# Mutating an antibody Fv against a DUF956 family protein

The target, a DUF956 family protein from Atopobiaceae: MIAPRTSRALNAQTELTTRGNLLQGPLPRPGTWELGETGIDFVPEDPARGRTQVRWEDVDEVRCDIVREHVRSLTVETVTGERAVMIAADSLGVLRTIAAHVGRDRLVDVNAAG

The starting Fv, numbered sequentially along each chain: VH: QVQLQESGPGLVKPSETLSLTCTVSGFQDILYSWHWVRQAPGKGLEWLGVIFLSGITHYNTPFTSRLTISVDTSKNQFSLKLSSVTAADTAVYYCARFYSDAFDHWGQGTLVTVSS VL: EIVLTQSPDFQSVTPKEKVTITCRASQSVSSYLHWYQQKPDQSPKLLIKHASTLESGIPSRFSGSGSGTDFTLTINSLEAEDAATYYCQQAYSDPLTFGQGTKLEIK

The two are predicted to dock like this:
Amino acid sequence: MIAPRTSRALNAQTELTTRGNLLQGPLPRPGTWELGETGIDFVPEDPARGRTQVRWEDVDEVRCDIVREHVRSLTVETVTGERAVMIAADSLGVLRTIAAHVGRDRLVDVNAAG
Amino acid sequence: QVQLQESGPGLVKPSETLSLTCTVSGFQDILYSWHWVRQAPGKGLEWLGVIFLSGITHYNTPFTSRLTISVDTSKNQFSLKLSSVTAADTAVYYCARFYSDAFDHWGQGTLVTVSS
Amino acid sequence: EIVLTQSPDFQSVTPKEKVTITCRASQSVSSYLHWYQQKPDQSPKLLIKHASTLESGIPSRFSGSGSGTDFTLTINSLEAEDAATYYCQQAYSDPLTFGQGTKLEIK
């Protein structure tokens, strides 16, 4: 799990903003996903909490839980093995934006093998 | 304003599966999560598990082998199945909405008795 | 698992008195501690979330305080309708847990 680190925005230019949760087990931390030129930036609804941020260059794999053409969640794993589990209102927009930055070869549909 | 209501059989035989449905007035916000909590007679509250509208589930550790929570957004329902029940599973079962770290709305509860 | 221990388990109180209920967590839960009221044969009702934020529609005689491990629910001038069992609940870590409850009765 990627720990909160800062109150500063990751992206100077935001390409997608959507409401969602950062999941910590059963605990859905509410907030906003901001995706832009530098990476993925989760802005928690509680401003006393720090942002959770992943730069595109640090993304190793994105596990996509897709069922019947719906993206249920996205798990972003970094090159150091840290993970962020994303639920997003605009889940298709998030998926497309990630794919545009990291390439489709880093995306894994967790349900395609079954 | 949201309303939750539990439904299902009030009596279940030992070793069988307890099955409950929670009907909600609407599943509009992805930020809500939907939980089951139970209360044995004269006892406190025990969290069982959660389902998100995405279909993601998470169960309290003692129940991971027996509990299934599911959601049907077209029916505005989420459901509980608890297999291999014993008398220890006798309780009032509540469905509840979770938002901003707390359970802000609860169903009225339904008593399920496990007895021969 | 975080254990929440409430005190007292039971209290018989006189109307108009100030009532204090405590909740102690086995490890820090920051401010992710919530209070619920459960009247006989009813479902729980959220009173206070994040230690001190009063829910809409809850009378101002209810208040909460604390952070970390020690939390307090206060009823400043008890009314007869406040007879109920009160539960604290933490949302800091998995699994979600509740205190054992504090039952208030009116003398």
């Amino acid at each position: 799990m990627i720990a909160p680190r800062t109150s500063r925005a990751l992206n100077a230019q935001t390409e997608l903003t959507t409401r969602g949760n950062l999941l910590q087990g059963p605990l859905p931390r509410p907030g906003t996903w901001e995706l832009g030129e530098t990476g993925i930036d989760f802005v928690p609804e509680d401003p006393a909490r720090g942002r959770t941020q992943v730069r595109w260059e640090d993304v190793d794999e994105v596990r996509c839980d897709i069922v019947r053409e719906h993206v249920r969640s996205l798990t972003v794993e970094t090159v150091t093995g840290e993970r962020a589990v994303m639920i997003a209102a605009d889940s298709l927009g998030v998926l497309r934006t990630i794919a545009a930055h990291v390439g489709r070869d880093r995306l894994v549909d967790v349900n395609a093998a079954g | 304003q949201v309303q939750l209501q539990e439904s299902g059989p009030g009596l279940v035989k030992p070793s069988e599966t307890l099955s409950l449905t929670c009907t909600v007035s609407g599943f509009q916000d992805i930020l809500y999560s939907w939980h089951w909590v139970r209360q044995a007679p004269g006892k406190g509250l025990e969290w069982l598990g959660v389902i998100f509208l995405s279909g993601i589930t998470h169960y309290n550790t003692p129940f991971t082998s027996r509990l299934t929570i599911s959601v049907d957004t077209s029916k505005n329902q989420f459901s509980l199945k608890l297999s291999s029940v014993t008398a220890a599973d006798t309780a009032v079962y509540y469905c509840a909405r979770f938002y901003s770290d707390a359970f802000d709305h609860w169903g009225q509860g339904t008593l399920v008795t496990v007895s021969s | 698992e975080i254990v929440l221990t409430q005190s007292p388990d039971f209290q018989s109180v006189t109307p108009k008195e100030k009532v204090t209920i405590t909740c102690r967590a086995s490890q820090s839960v920051s401010s992710y501690l919530h209070w619920y009221q459960q009247k006989p044969d009813q479902s729980p009702k959220l009173l206070i979330k994040h230690a001190s934020t009063l829910e809409s529609g809850i009378p101002s005689r209810f208040s909460g305080s604390g952070s970390g491990t020690d939390f307090t629910l206060t009823i400043n001038s008890l009314e007869a309708e406040d007879a109920a069992t009160y539960y604290c609940q933490q949302a800091y870590s998995d699994p979600l847990t509740f205190g054992q409850g504090t039952k208030l009765e009116i003398k």

All structures and binding outcomes described here were predicted by computation, and none was measured in an experiment.

## Step 1. Heavy Tyr99Glu

Heavy Tyr99Glu, in CDR-H3, weakened the modelled interaction. The tyrosine had formed a hydrogen bond with target Glu45, whereas the glutamate found no steady partner, plausibly because the two acids repelled each other. The salt bridge from heavy Asp29 to target Arg19 also disappeared. The starting design remained the parent, the best variant so far and the basis for the next mutation.

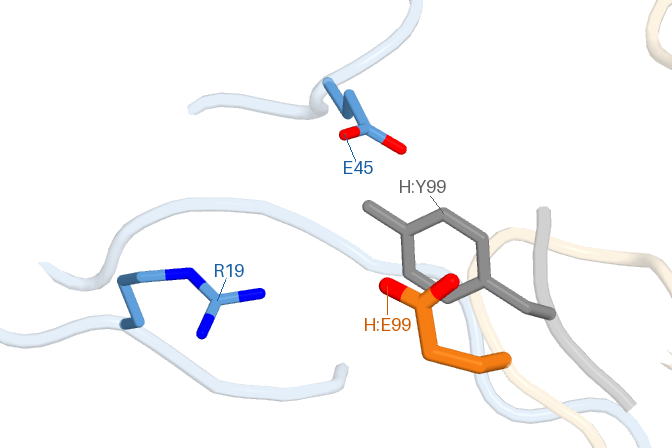
Heavy Tyr99Glu, with the old side chain in gray, the new one in orange, and target Arg19 and Glu45 in blue. Throughout, dashed lines are the polar contacts of just the one model drawn; only those that persist from model to model count as bonds in the text.

## Step 2. Light Asp94Val

Light Asp94Val, in CDR-L3, was predicted to be harmless but offered no advantage. Aspartate had rested against target Pro26, and the nonpolar valine reached Leu27 as well. The binding pose shifted, bringing heavy Phe52 onto target Pro26 while heavy Trp47 left it and heavy Asp29 lost its salt bridge. Gains and losses may have cancelled, and the parent was kept.

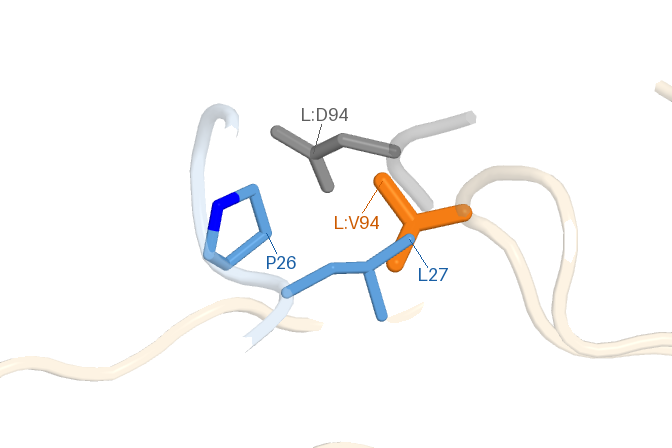
Light Asp94Val beside target Pro26 and Leu27.

## Step 3. Heavy Tyr99Phe

Heavy Tyr99Phe left the modelled interaction about as strong as before and was not adopted. Lacking the hydroxyl, phenylalanine gave up the hydrogen bond to target Glu45 and made no lasting contact of its own. That bond therefore seemed dispensable, which suggested that glutamate had suffered in step 1 from its charge or from the loss of the ring.

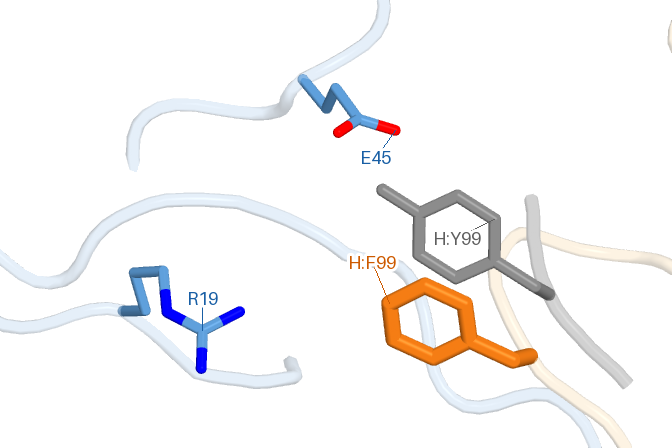
Heavy Tyr99Phe with target Arg19 and Glu45.

## Step 4. Heavy Tyr99Lys and light Leu96Val

Together, heavy Tyr99Lys and light Leu96Val were predicted to destabilize the complex severely. In the parent, the tyrosine bonded to target Glu45 and the CDR-L3 leucine lay against target Leu27. The variant could not be placed reliably on the target. Lysine might have complemented Glu45, but it removed an aromatic ring while valine shortened a hydrophobic side chain, and the two effects could not be separated.

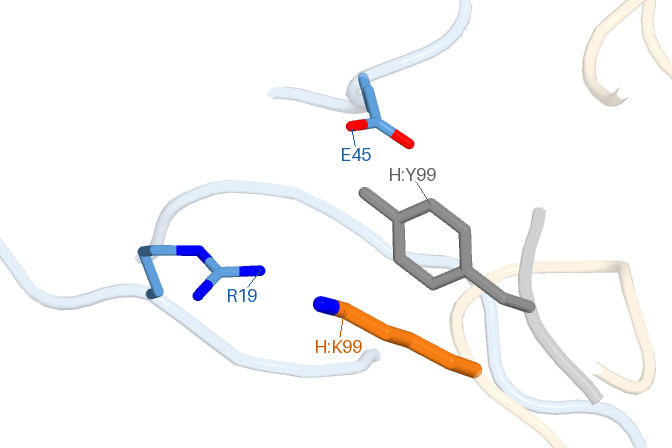
Heavy Tyr99Lys with target Arg19 and Glu45.

## Step 5. Heavy Phe52Gly

With heavy Phe52Gly, in CDR-H2, the modelled interaction became much weaker. The phenyl ring had covered a nonpolar patch formed by target Leu23, Pro28 and Ile87. Glycine had no side chain to fill that space and may also have loosened the loop, although no trustworthy pose emerged to confirm either idea.

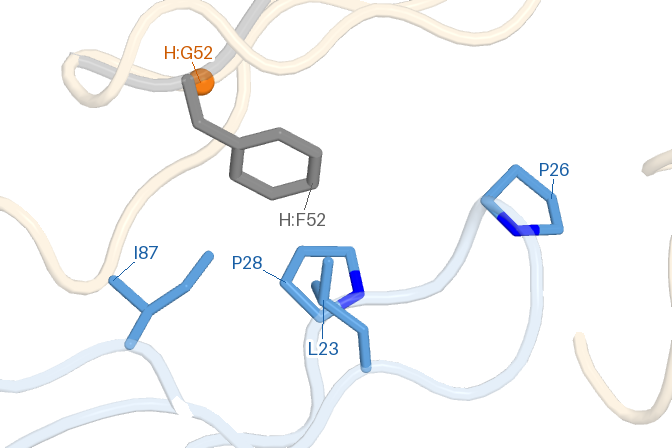
Heavy Phe52Gly among target Leu23, Pro26, Pro28 and Ile87.

## Step 6. Heavy Ile30Asn and heavy Phe98Ala

The variant carrying heavy Ile30Asn and Phe98Ala was far inferior by the score. The CDR-H1 isoleucine had leaned on target Ile87 and Ala89, and the CDR-H3 phenylalanine on target Pro28. How the variant sat on the target was uncertain. Lost hydrophobic packing was a likely cause, since one side chain became polar and the other small, but neither mutation was tested alone.

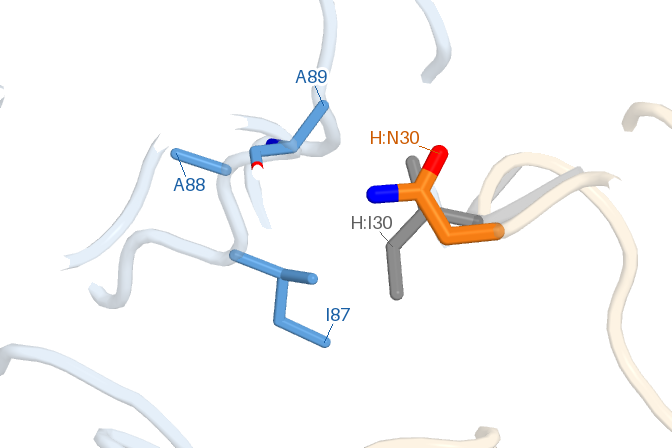
Heavy Ile30Asn, with the variant laid onto the parent's pose, near target Ile87, Ala88 and Ala89.

## Step 7. Light Ser93Trp

Light Ser93Trp, in CDR-L3, was roughly level with the parent by the score. Serine had only grazed target Leu27, and the much larger tryptophan did no more, while heavy Ile56 lost contact with target Ile87. The position apparently had room for bulk but little use for it, so serine stayed.

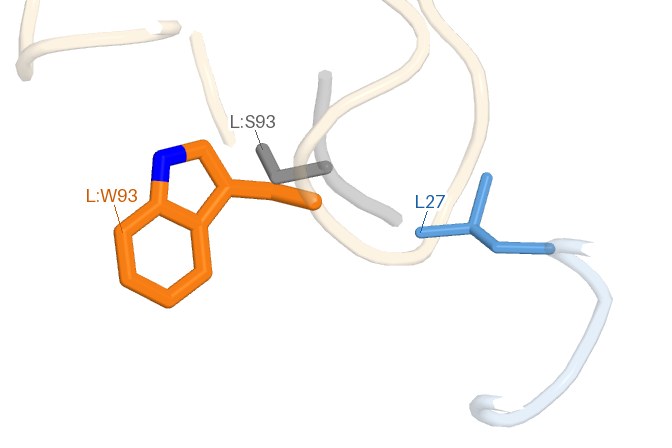
Light Ser93Trp beside target Leu27.

## Step 8. Heavy Leu31Tyr

Heavy Leu31Tyr, in CDR-H1, was predicted to be harmful. Leucine had nestled against target Arg19, Gly20 and Pro30, but tyrosine left these neighbors and merely brushed Asn21. Its long, rigid ring probably did not fit a site that had accepted a branched aliphatic side chain.

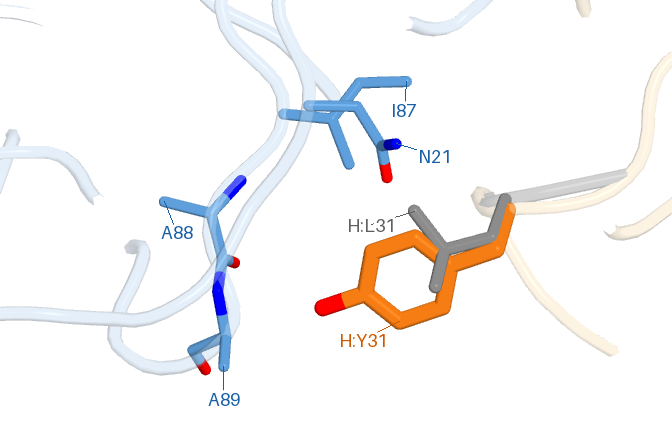
Heavy Leu31Tyr, with the parent laid onto the new pose, near target Asn21, Ile87, Ala88 and Ala89.

## Step 9. Light Ala91Ser and light Tyr92Asp

Together, light Ala91Ser and Tyr92Asp, both in CDR-L3, were predicted to stabilize the complex, and this variant became the parent. Light residue 91 kept its backbone hydrogen bond to target Arg29, and residue 92 stayed in marginal contact with target Leu27 and Arg29, so the contacts did not explain the gain. An acid near Arg29 may have improved the electrostatics, but neither mutation could be credited separately.

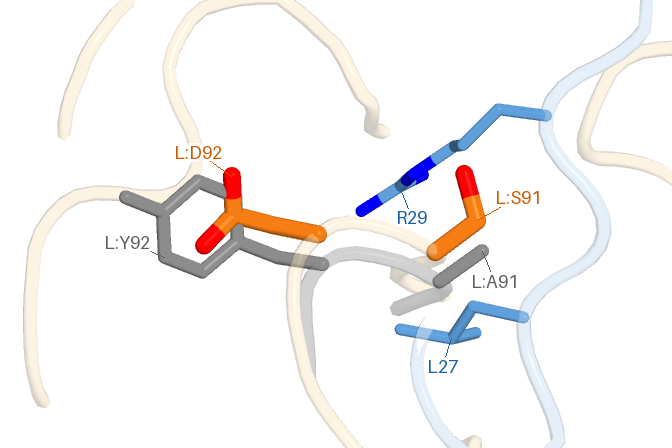
Light Ala91Ser and Tyr92Asp with target Leu27 and Arg29.

## Step 10. Light Ser91Thr

Light Ser91Thr was inferior to the new parent by the score. The backbone hydrogen bond to target Arg29 was lost, leaving only faint contact with Leu27 and Arg29. A new bond from heavy Ser100 to target Glu45 evidently did not compensate. Because alanine and serine had both supported the backbone bond, threonine's branched side chain may have crowded the loop out of position.

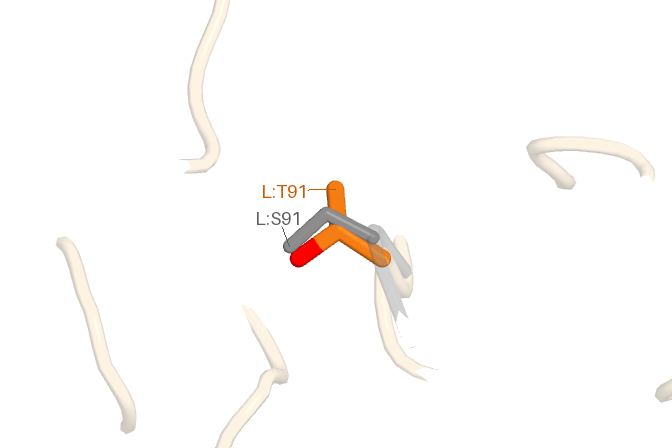
Light Ser91Thr, with no target residue near enough to be drawn.

## Step 11. Heavy Ile56Asp

Heavy Ile56Asp, in CDR-H2, made the modelled interaction weaker. Isoleucine had lain across target Leu23, Ser73 and Ile87, whereas aspartate scarcely reached Leu23. Elsewhere, heavy Val50 parted from target Pro26, and heavy Asp101 lost a salt bridge to target Arg49. A carboxylate, being costly to strip of water, was probably a poor match for this largely nonpolar patch.

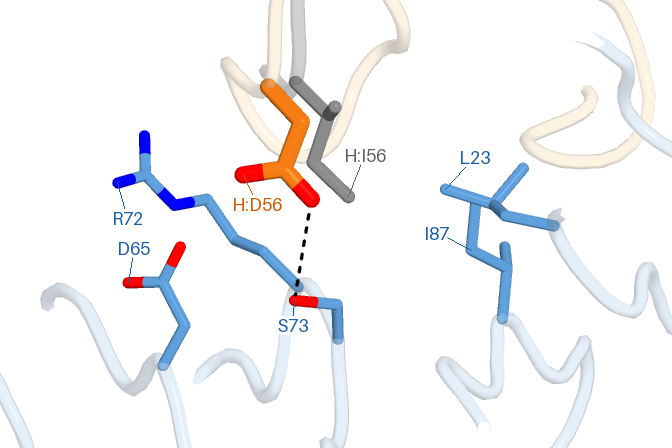
Heavy Ile56Asp among target Leu23, Asp65, Arg72, Ser73 and Ile87.

## Step 12. Heavy Tyr99Gly

Heavy Tyr99Gly was predicted to destabilize the complex. In this parent, tyrosine pressed against target Pro30 as well as bonding to Glu45, and glycine maintained neither contact. Since phenylalanine had been tolerated earlier and glutamate had not, the aromatic ring appeared to matter more than the hydroxyl.

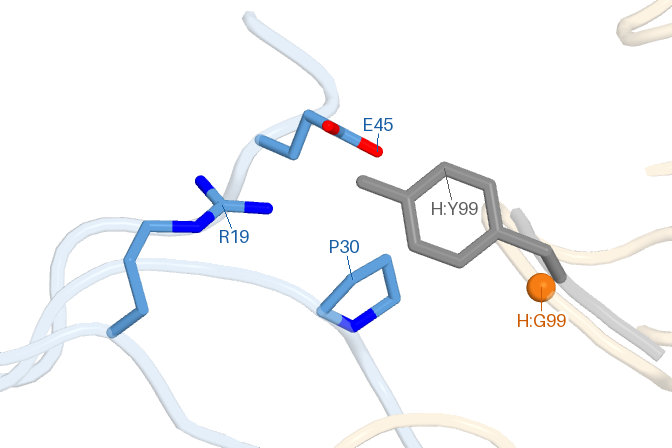
Heavy Tyr99Gly with target Arg19, Pro30 and Glu45.

## Step 13. Heavy Val50Glu and heavy Gly55His

The CDR-H2 pair heavy Val50Glu and Gly55His was predicted to be very harmful. Valine had sat against target Pro26, and glycine had just skimmed target Arg72. The variant had no dependable pose. A charge beside the proline or a bulky ring in place of glycine could each have been disruptive, and this step did not distinguish them.

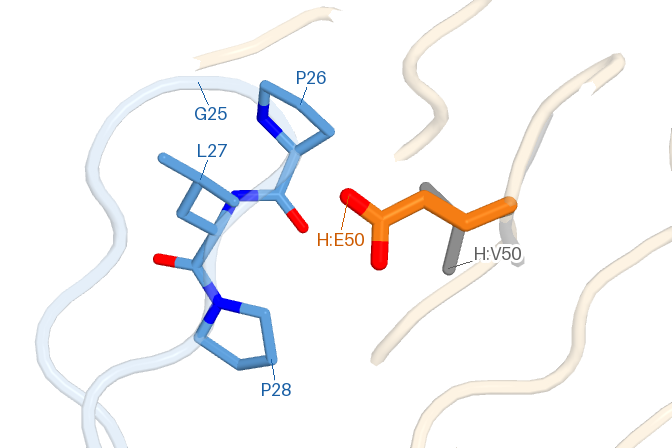
Heavy Val50Glu, with the variant laid onto the parent's pose, near target Gly25, Pro26, Leu27 and Pro28.

## Step 14. Heavy Ile56Val

With heavy Ile56Val, the modelled interaction became much stronger, and the mutation was carried forward. Valine retained the contact with target Ile87 but exchanged Leu23 and Ser73 for Arg72. Nearby, the backbone of heavy Ser54 gained a hydrogen bond to target His70. Unlike aspartate, valine kept the position hydrophobic, and being one carbon smaller than isoleucine, it may have let CDR-H2 settle more closely against the target strand.

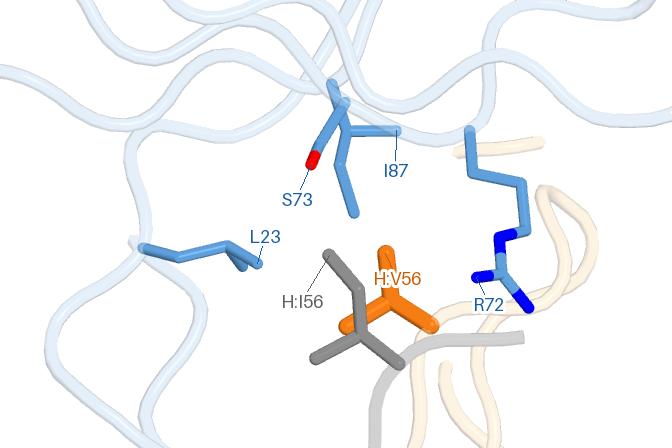
Heavy Ile56Val among target Leu23, Arg72, Ser73 and Ile87.

## Step 15. Heavy Gly55Pro

Heavy Gly55Pro was far inferior by the score. Proline made fuller contact with target Arg72 than glycine had, so the contacts alone did not account for the decline. Glycine allows backbone angles that proline's ring forbids, and the mutation may have strained the CDR-H2 loop.

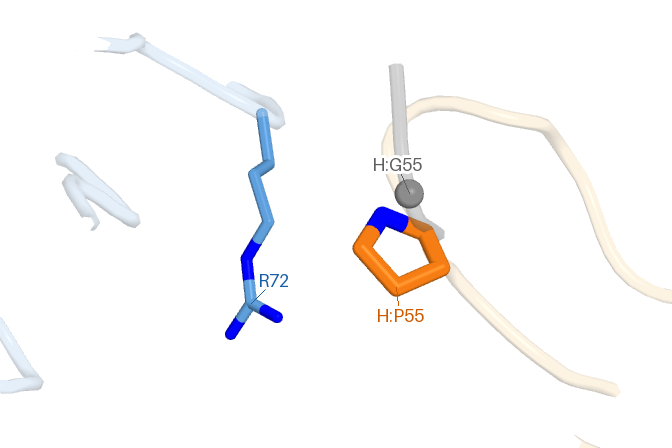
Heavy Gly55Pro beside target Arg72.

## Step 16. Light Asp94Gly

Light Asp94Gly was predicted to be helpful and was incorporated into the parent. Where aspartate had rested on target Pro26, glycine only grazed Pro26 and Leu27, but heavy His58 gained a hydrogen bond to the backbone of target Gly25. Valine had removed the same charge without benefit in an earlier parent, so extra room or flexibility seemed the likelier explanation.

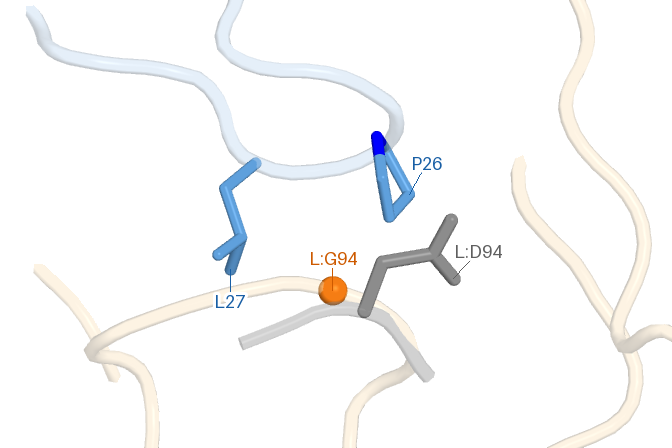
Light Asp94Gly beside target Pro26 and Leu27.

## Step 17. Heavy Ile30Tyr

Heavy Ile30Tyr greatly weakened the modelled interaction and was not retained. Tyrosine preserved the backbone hydrogen bond to target Asn21 and the packing against Ile87 and Ala89, and added Ala88. Heavy Leu31 and Phe52 also gained contacts, while heavy Val50 lost touch with target Pro26. These changes did not readily explain so large a penalty, though the bigger ring may have distorted the fit.

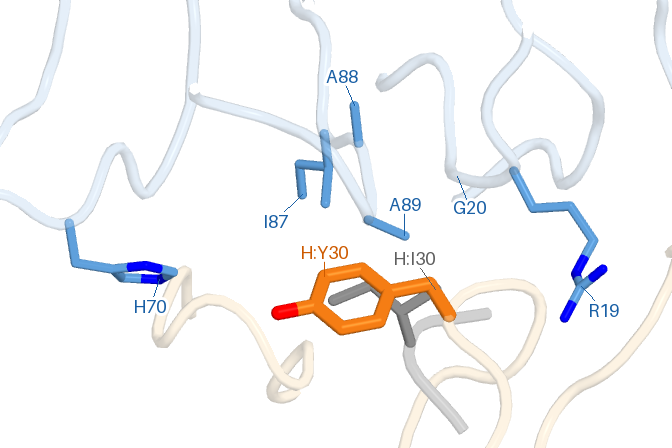
Heavy Ile30Tyr among target Arg19, Gly20, His70, Ile87, Ala88 and Ala89.

## The final design and what the predictions favored

The best design was the variant from step 16, carrying heavy Ile56Val and light Ala91Ser, Tyr92Asp and Asp94Gly. It was far superior to the start by the score, and its interface was predicted with confidence.

Its sequence: VH: QVQLQESGPGLVKPSETLSLTCTVSGFQDILYSWHWVRQAPGKGLEWLGVIFLSGVTHYNTPFTSRLTISVDTSKNQFSLKLSSVTAADTAVYYCARFYSDAFDHWGQGTLVTVSS VL: EIVLTQSPDFQSVTPKEKVTITCRASQSVSSYLHWYQQKPDQSPKLLIKHASTLESGIPSRFSGSGSGTDFTLTINSLEAEDAATYYCQQSDSGPLTFGQGTKLEIK

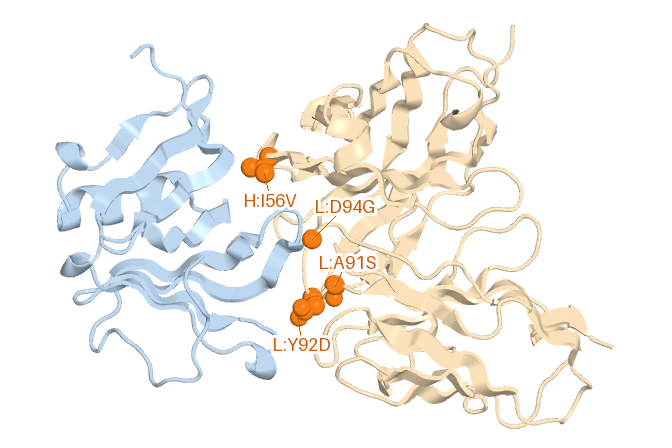
The whole final complex, with the target in pale blue, the binder in pale orange, and side chains that differ from the start as orange spheres.

The predictions favored a closely fitted hydrophobic core. An aromatic ring at heavy 52 covered target Leu23, Pro28 and Ile87, while heavy Trp47, Val50 and Phe98 and light Leu96 lined the target stretch from Pro26 to Pro28. Aliphatic side chains did best at heavy 30, 31 and 56, namely isoleucine, leucine and valine. Heavy 99 accepted either tyrosine or phenylalanine.

Around this core, heavy Asp29 paired with target Arg19, and heavy Asp101 with target Arg29 and Arg49. The backbones of light Ser91 and Asp92, favored as a pair, also bonded to Arg29 in the final model. Glycine was preferred at heavy 55 and light 94, whereas light 93 tolerated bulk.

The predictions argued against stripping the rings from heavy 52 or 99, placing acids at heavy 56 or 99, enlarging heavy 30 or 31 to tyrosine, and introducing threonine at light 91 or proline at heavy 55.